The target is an AAA domain-containing protein from Halomonas.

Target sequence: MSVVIVYGEQGSGKSPLTESLTRLYRLANVVDEWDGKSPSVTDMGNLPGGCLVLTNAEVAVCQEHSTIYLHVEQAKALVAKVRSAA

Starting binder: SSEEEDVNAVSMILGFLQASGLEEAARAFKRLIRESGSPSEVARRFRRQFDESDPEELARAILRELRG

A model of the two together, with the target as the first chain:
């Protein structure tokens, strides 16, 4: 029941990361173009198999332990690092 | 900011452990963050090891820290 939120401006390269991130985090669901409001983070966290969320909306990034927030550049770096370690 | 950088660091370390299949270390890292009251301090402690170590070495460092 993990929620991974990737945020960044439109056109910053979020969508091409979808396959890599769903595989890395074993996420069964994707919410693309999330508006920052609906569904709520709680609703997405209740989805079986977890959820990858892609948004260009302004996100209140916080350190709640059940949600992973990645700026798109950090998401790119993480994917690259995991591929190097494999 | 500093807060965004710290949240990103926590997310990067946790993501790396989970993506590497190191579930015990991922749970230990979450526990260290919860118990410390200072996620940024915990993230800074392991940031260098995250950058320099393979995932199993990072995991061992985290588990050692939890044990004391």
């Amino acid at each position: 029941m993990s929620v991974v939120i990737v945020y960044g401006e439109q056109g910053s390269g979020k969508s091409p990361l979808t396959e890599s991130l769903t595989r890395l985090y074993r996420l069964a669901n994707v919410v693309d173009e999330w508006d920052g409001k609906s569904p709520s983070v709680t609703d997405m966290g209740n989805l079986p198999g977890g959820c990858l969320v892609l948004t260009n909306a302004e996100v209140a990034v916080c350190q709640e332990h059940s949600t992973i927030y990645l700026h798109v550049e950090q998401a790119k770096a993480l994917v690259a690092k995991v591929r190097s370690a494999a | 900011s500093s807060e965004e950088e710290d949240v990103n660091a926590v997310s990067m370390i946790l993501g790396f452990l989970q993506a590497s299949g190191l579930e015990e270390a991922a749970r230990a890292f979450k526990r260290l963050i919860r118990e410390s009251g200072s996620p940024s301090e915990v993230a800074r402690r392991f940031r260098r090891q995250f950058d320099e170590s393979d995932p199993e070495e990072l995991a061992r460092a985290i588990l050692r820290e939890l044990r004391g």

All structures and outcomes here come from computing and comparing predicted interfaces, not from measurement.

## Round 1: Positions 4, 39 and 55

The starting binder has no reliably modelled placement on the target. What do Glu4→Leu, Pro39→His and Pro55→Leu do for it?

Predicted binding stays about the same, and the changes are dropped. Leu4 settles against the target's Tyr7 and Val61, while His39 and Leu55 find no lasting partner.

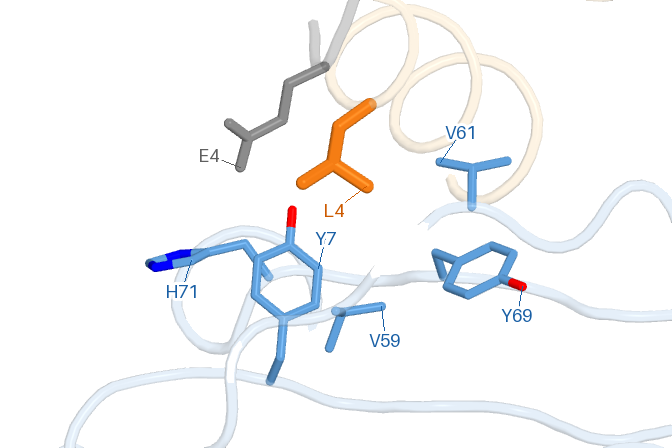
Glu4→Leu, with the old side chain gray, the new one orange, and target Tyr7, Val59, Val61 and Tyr69 blue. Throughout, dashed lines are the polar contacts of just the one model drawn; some don't hold up in repeat predictions, and the text doesn't count them.

## Round 2: Position 50

With no contacts yet established, what comes of Phe50→Arg in the binder's third helix?

The modelled interface deteriorates. The binder still has no definite placement, so contacts cannot explain the loss.

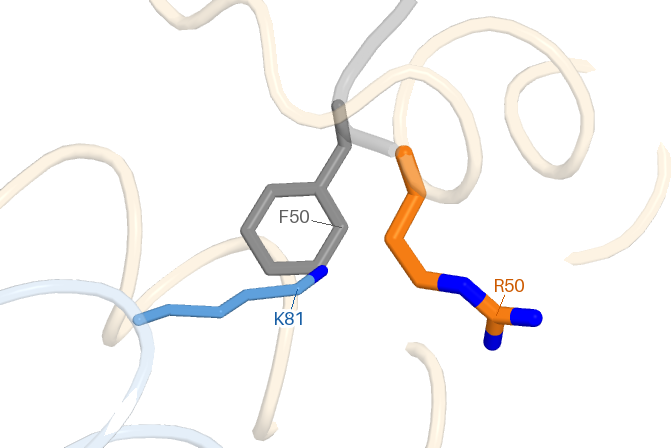
Phe50→Arg near target Lys81.

## Round 3: Positions 4, 15 and 16

How does the same unplaced binder respond to Glu4→Leu, Gly15→Met and Phe16→Leu, all in its first helix?

The modelled interface improves greatly, and this becomes the parent sequence, on which further changes are made. Leu4 meets target Tyr7 and Val61, Met15 lies against target Leu24, Tyr25 and Leu78, and Leu16 against target Lys81 and Val82. The helix probably now offers a hydrophobic face that matches this largely nonpolar surface, though no single change can take the credit.

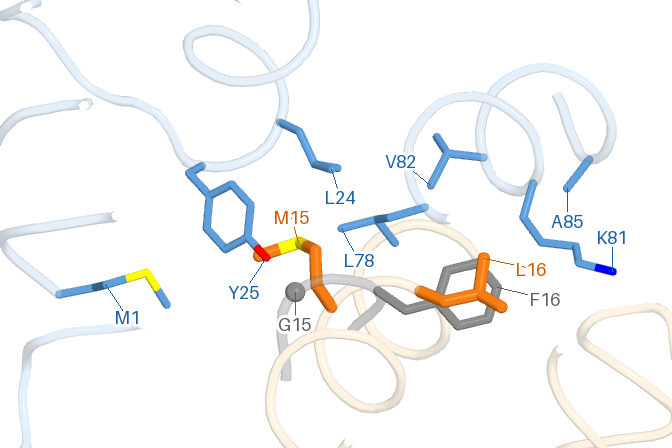
Phe16→Leu and Gly15→Met with target Leu24, Tyr25, Leu78, Lys81 and Val82.

## Round 4: Positions 4, 53 and 55

Leu4 touches target Tyr7 and Val61, Ser53 has a backbone hydrogen bond with target Lys81, and Pro55 rests on target Ala85. What follows from Leu4→Phe, Ser53→Pro and Pro55→Phe?

Binding is predicted to weaken sharply, and the binder's placement becomes uncertain. The rings may be too bulky, or proline may distort the loop at 53.

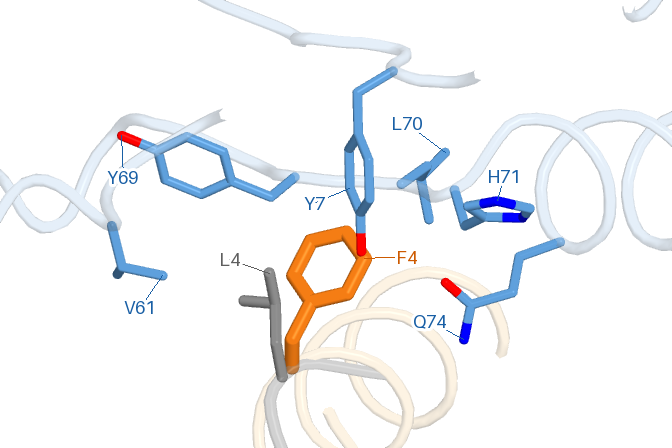
Leu4→Phe, overlaid on the parent's pose, with target Tyr7, Val61 and Tyr69.

## Round 5: Positions 5, 47 and 50

Glu5 has a backbone hydrogen bond with target Gln74, which Arg47 grazes. Phe50 lies against target Ala77 and Lys81, with a backbone hydrogen bond to the latter. How do Glu5→Asn, Arg47→Gln and Phe50→Leu fare?

The modelled interface deteriorates severely, leaving no dependable arrangement. Losing the broad ring at 50 is one possible cause.

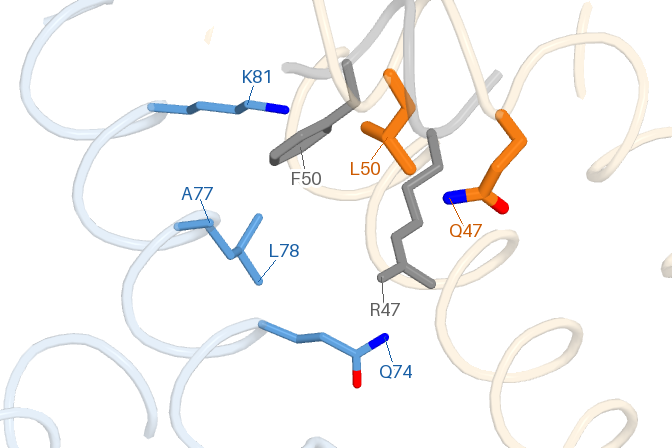
Phe50→Leu and Arg47→Gln with target Gln74, Ala77, Leu78 and Lys81.

## Round 6: Positions 4, 11 and 15

Leu4 contacts target Tyr7 and Val61, Ser11 meets target Ile68, and Met15 covers target Leu24, Tyr25 and Leu78. What happens with Leu4→Gln, Ser11→Ala and Met15→Ala?

Predicted binding weakens greatly, and no clear complex emerges. A polar residue at 4 and a short one at 15 probably strip away much of the helix's hydrophobic contact.

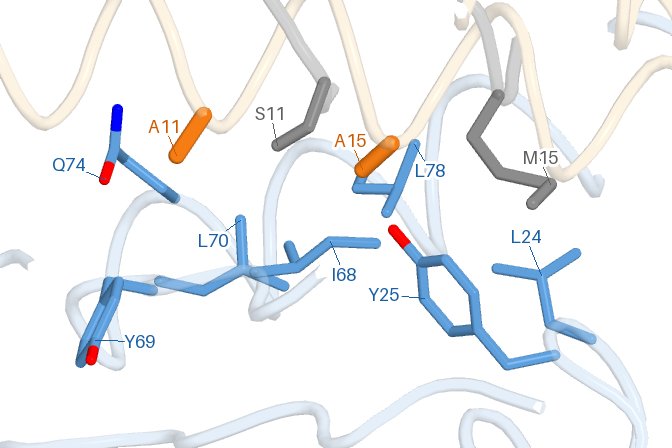
Met15→Ala and Ser11→Ala with target Leu24, Tyr25, Ile68 and Leu78.

## Round 7: Positions 4, 12 and 50

Met12 rests on target Gln74 and Leu78, Leu4 on target Tyr7 and Val61, and Phe50 on target Ala77 and Lys81. What is the effect of Leu4→Val, Met12→Gln and Phe50→Met?

The modelled interface deteriorates heavily, and the binder cannot be placed reliably. Each replacement is smaller or more polar, which may loosen the packing.

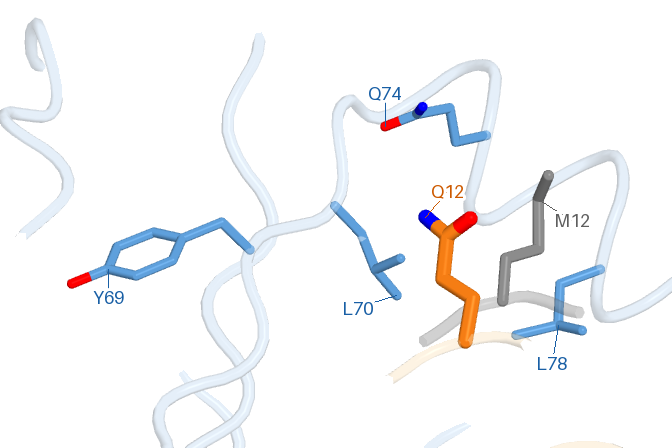
Met12→Gln with target Tyr69, Leu70, Gln74 and Leu78.

## Round 8: Positions 4, 11 and 51

What about Leu4→Gln, Ser11→Thr and Asp51→Ser, where Leu4 meets target Tyr7 and Val61, Ser11 touches target Ile68, and Asp51 brushes target Lys81?

Together they are predicted to weaken binding markedly, with no settled placement. As in round 6, glutamine's amide may suit the nonpolar patch poorly, but neither round isolates it.

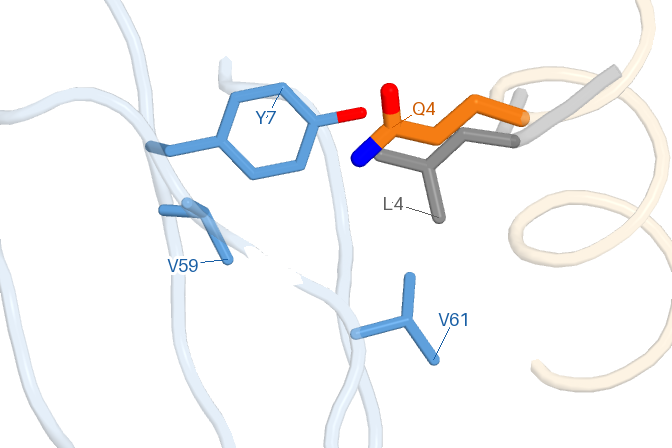
Leu4→Gln, overlaid on the parent's pose, with target Tyr7, Val59 and Val61.

## Round 9: Position 11

Ser11 sits against target Ile68. What does Ser11→Gly do alone?

The modelled interface deteriorates sharply, and the binder's position becomes unclear. In this parent sequence, glycine may remove a useful contact or make the helix too flexible.

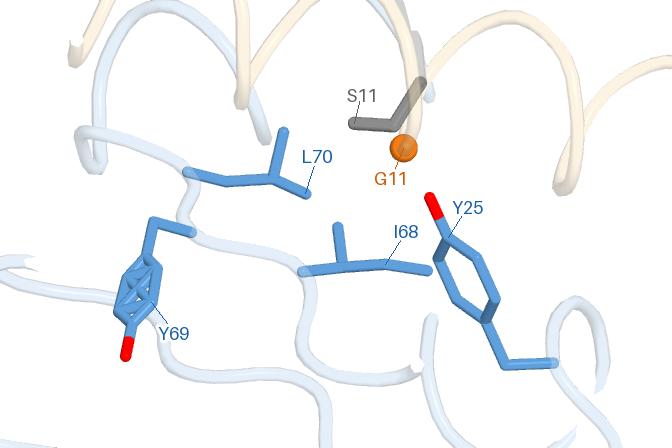
Ser11→Gly with target Tyr25, Ile68, Tyr69 and Leu70.

## Round 10: Positions 8, 11 and 31

Asn8 hydrogen-bonds to target Tyr7 and Gln74 and leans on target Tyr69. Ser11 touches target Ile68, while Arg31, in the second helix, has no regular target partner. How do Asn8→Gly, Ser11→Gly and Arg31→Glu fare?

They are predicted to strengthen binding greatly, and all three enter the parent sequence. The glycines only skim the target, but Met15 trades target Leu24 for Val4 and Ile68 and gains a backbone hydrogen bond with target Tyr25. Since Ser11→Gly alone was harmful, its effect evidently depends on its companions. Removing two side chains a turn apart may let the helix sit differently, though Glu31 could also contribute.

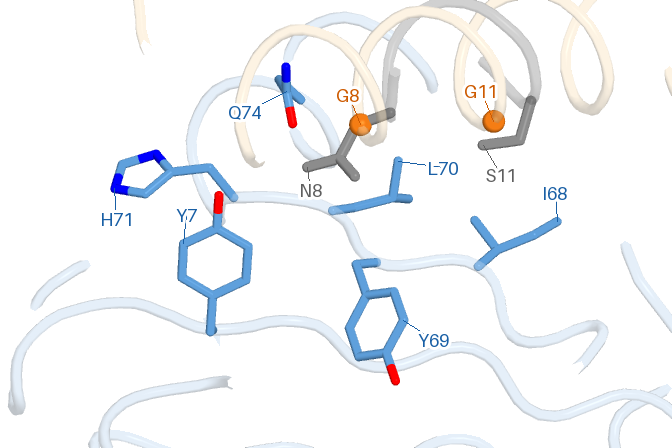
Asn8→Gly and Ser11→Gly with target Tyr7, Ile68, Tyr69, Leu70 and Gln74.

## Round 11: Positions 9, 50 and 53

Ala9 grazes target Gln74, Phe50 covers target Ala77 and Lys81, and Ser53 shares a backbone hydrogen bond with that lysine. What results from Ala9→Pro, Phe50→Tyr and Ser53→Pro?

The modelled interface deteriorates severely, with no trustworthy placement. Proline inside the first helix is a plausible culprit because it interrupts helical hydrogen bonding, so tyrosine's own effect remains unknown.

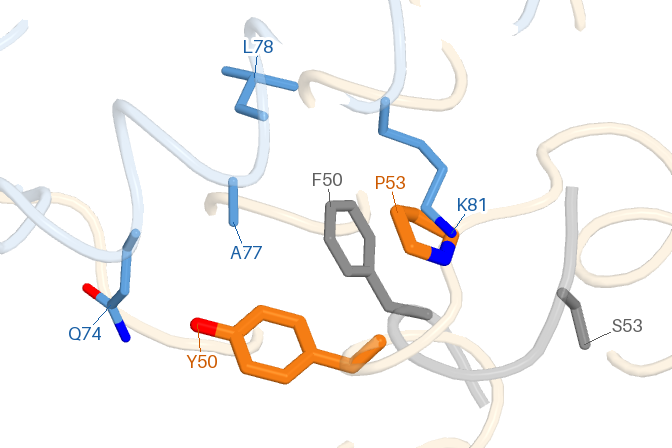
Phe50→Tyr and Ser53→Pro, overlaid on the parent's pose, with target Ala77 and Lys81.

## Round 12: Positions 15, 19 and 55

Met15 nestles among target Val4, Tyr25, Ile68 and Leu78, Ala19 touches target Tyr25, and Pro55 meets target Ala85. What do Met15→Phe, Ala19→Val and Pro55→Tyr bring?

Much weaker binding is predicted, and the complex loses its definition. All three residues grow, and a rigid ring may not fit where flexible methionine does.

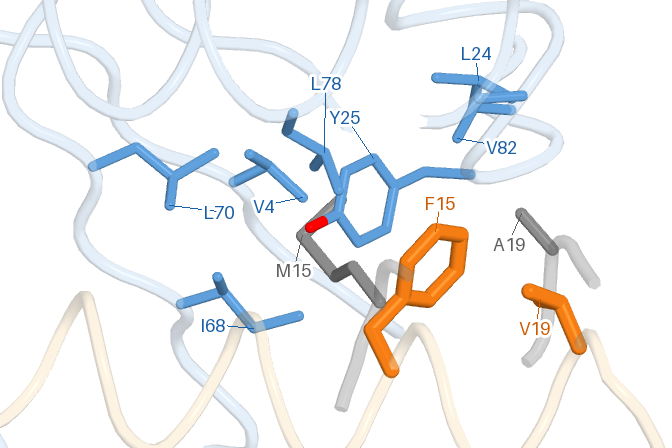
Met15→Phe and Ala19→Val with target Val4, Leu24, Tyr25, Ile68 and Leu78.

## Round 13: Positions 4, 5 and 51

Leu4 now lies against target Tyr7 and Tyr69, Glu5 keeps its backbone bond with target Gln74, and Asp51 brushes target Lys81. What happens with Leu4→Phe, Glu5→Asp and Asp51→Ser?

The modelled interface deteriorates greatly, leaving the placement in doubt. Phenylalanine may crowd its site, and aspartate generally supports a helix less well than glutamate.

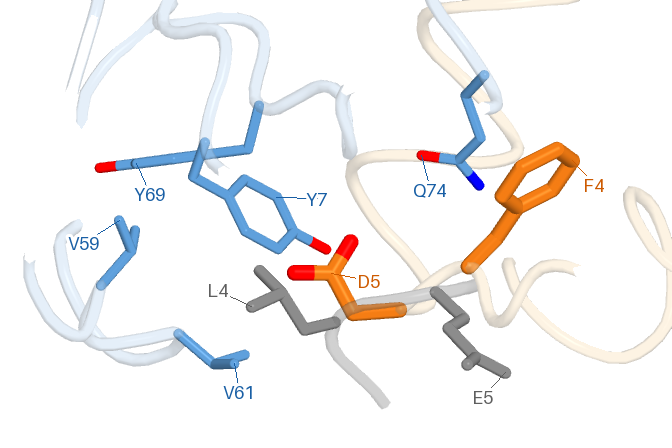
Leu4→Phe and Glu5→Asp, overlaid on the parent's pose, with target Tyr7, Tyr69 and Gln74.

## Round 14: Position 51

Asp51, in the third helix, makes only glancing contact with target Lys81. What does reversing its charge with Asp51→Lys do?

Predicted binding weakens sharply. Lys51 gains a backbone hydrogen bond with target Lys81, and binder Ala19 shifts from target Tyr25 to Leu24. Repulsion between the two lysines may outweigh the added bond.

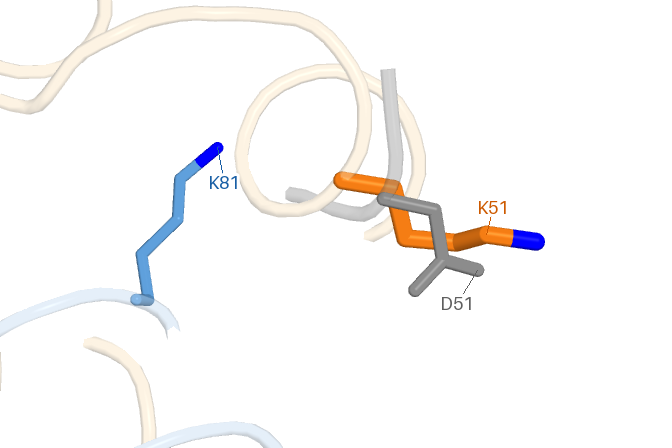
Asp51→Lys beside target Lys81.

## Round 15: Positions 4, 5 and 51

How do Leu4→Arg, Glu5→Ser and Asp51→Glu fare, given that Leu4 meets target Tyr7 and Tyr69, Glu5 bonds to target Gln74, and Asp51 skims target Lys81?

The modelled interface deteriorates heavily, and no convincing arrangement remains. Position 51 keeps its charge, so suspicion falls more on burying arginine at 4 or loosening the helix with serine.

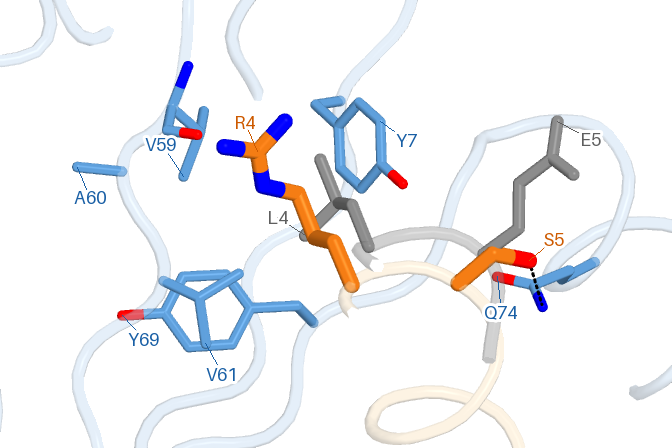
Leu4→Arg and Glu5→Ser with target Tyr7, Val61, Tyr69 and Gln74.

## Round 16: Positions 19, 50 and 55

Ala19 rests on target Tyr25, Phe50 on target Ala77 and Lys81, and Pro55 on target Ala85. What comes of Ala19→Val, Phe50→Leu and Pro55→Met?

Binding is predicted to weaken greatly. Leu50 holds target Lys81 but loses Ala77, Met55 finds no stable partner, and Val19 only grazes target Leu24 and Val82. Binder Met12 gains target Ala77 and Lys81, while Met15 gives up its round 10 contacts and returns to target Leu24. Thinner packing at the changed sites probably outweighs the gains.

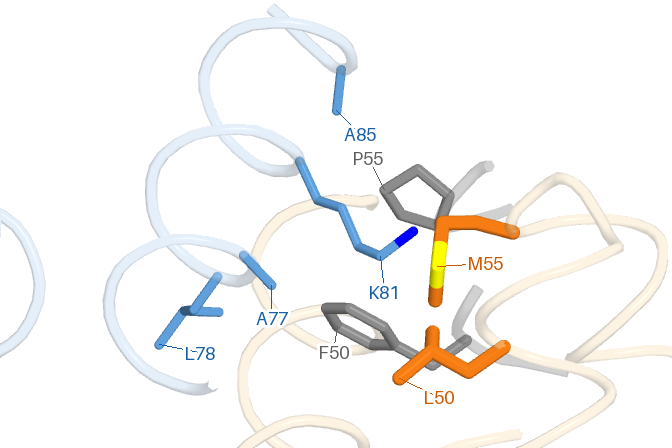
Phe50→Leu and Pro55→Met with target Ala77, Leu78, Lys81 and Ala85.

## Round 17: Positions 4, 5 and 51

Leu4 still touches target Tyr7 and Tyr69, with Glu5 bonded to target Gln74 and Asp51 just reaching target Lys81. What about Leu4→Arg, Glu5→Arg and Asp51→Glu?

The modelled interface deteriorates severely, and the binder has no clear position. Rounds 15 and 17 share arginine at 4, consistent with a site that disfavors charge, although they also share Glu51.

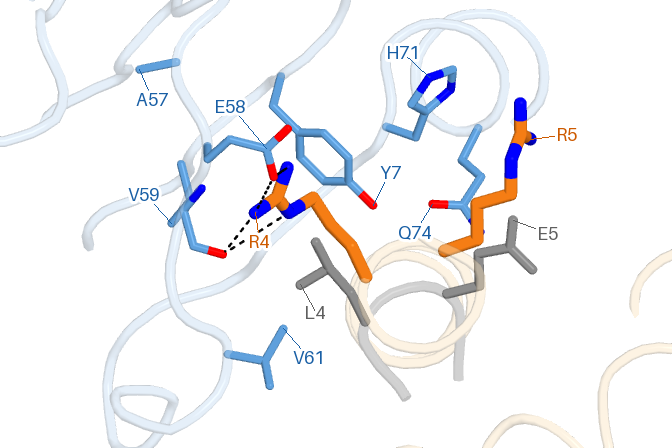
Leu4→Arg and Glu5→Arg with target Tyr7, Glu58, Val59, Val61 and Gln74.

## Round 18: Position 18

Gln18, in the first helix, has no consistent contact with the target. What does Gln18→Lys do?

The modelled interface improves, and Lys18 joins the parent sequence. It has no lasting target contact either, while Met15 regains target Leu24 and loses Val4, Ile68 and the backbone bond with Tyr25. These contacts do not explain the gain.

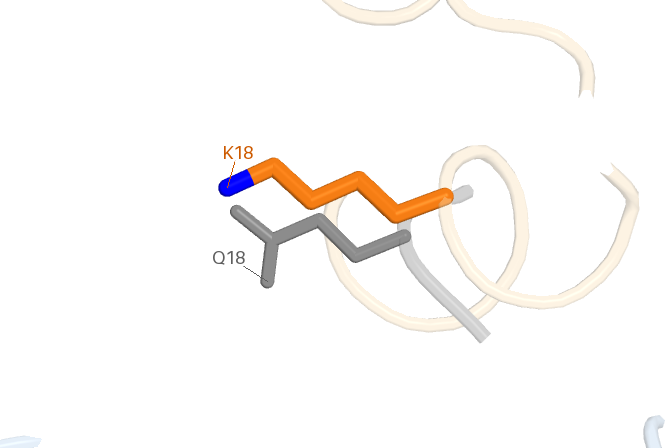
Gln18→Lys, with no target residue near enough to draw.

## Round 19: Positions 8, 11 and 16

Gly8 skims target Tyr69, Leu70 and Gln74, Gly11 grazes target Tyr25, and Leu16 lies against target Lys81 and Val82. What happens when Gly8→Asn, Gly11→Ser and Leu16→Phe restore the starting residues?

Predicted binding weakens greatly. Asn8 recovers hydrogen bonds to target Tyr7 and Gln74, Phe16 adds target Ala85, and Asp51 gains a backbone bond with target Lys81. However, Leu4 loses target Val59 and Tyr69, and Phe50 loses target Ala77. The larger side chains may make their own contacts at the cost of packing elsewhere.

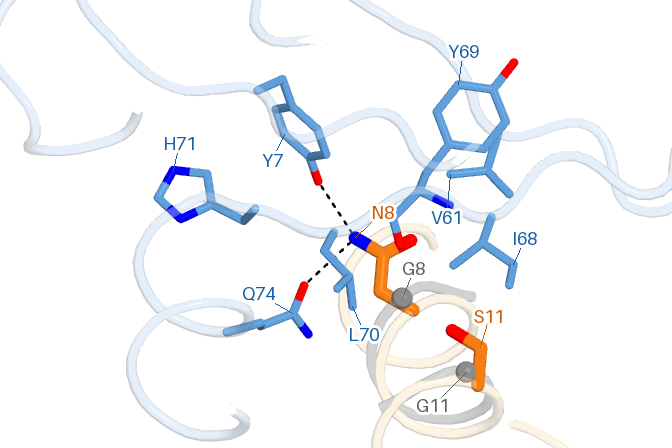
Gly8→Asn and Gly11→Ser with target Tyr7, Ile68, Tyr69, Leu70 and Gln74.

## What the predictions favor

The best design is that of round 18, which carries Glu4→Leu, Asn8→Gly, Ser11→Gly, Gly15→Met, Phe16→Leu, Gln18→Lys and Arg31→Glu. Its interface is modelled with confidence and greatly improves on the start.

Final binder: SSELEDVGAVGMILMLLKASGLEEAARAFKELIRESGSPSEVARRFRRQFDESDPEELARAILRELRG

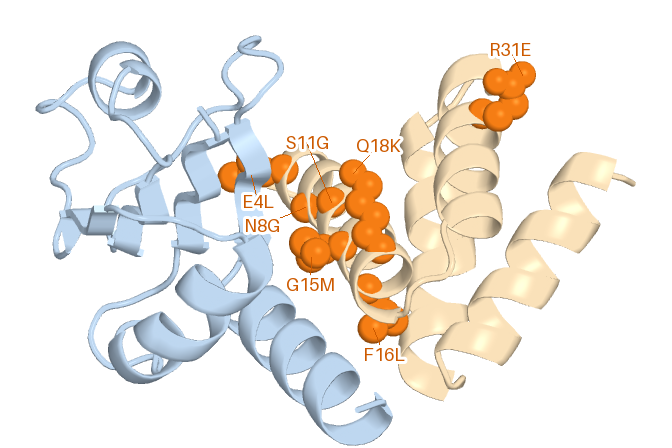
The final complex, with the target pale blue, the binder pale orange, and side chains that differ from the start as orange spheres.

The predictions favor a first helix with a hydrophobic, nonaromatic face. Leu4 fits against target Tyr7, Val59, Val61 and Tyr69, and Met12 against target Gln74 and Leu78. Met15 covers target Leu24, Tyr25 and Leu78, and Leu16 meets target Lys81 and Val82. Beyond that helix, Phe50 lays its ring on target Ala77 and Lys81, and Pro55 rests on target Ala85. Backbone hydrogen bonds link Glu5 to target Gln74 and Ser53 to target Lys81.

They also favor Lys18 and paired glycines at binder positions 8 and 11, introduced alongside Glu31, but disfavor glycine at 11 alone and lysine at 51. Judging mostly from combined changes, they argue against polar, charged or aromatic residues at 4, shrinking or enlarging Met15, replacing Phe50, and placing proline in the first helix or at 53.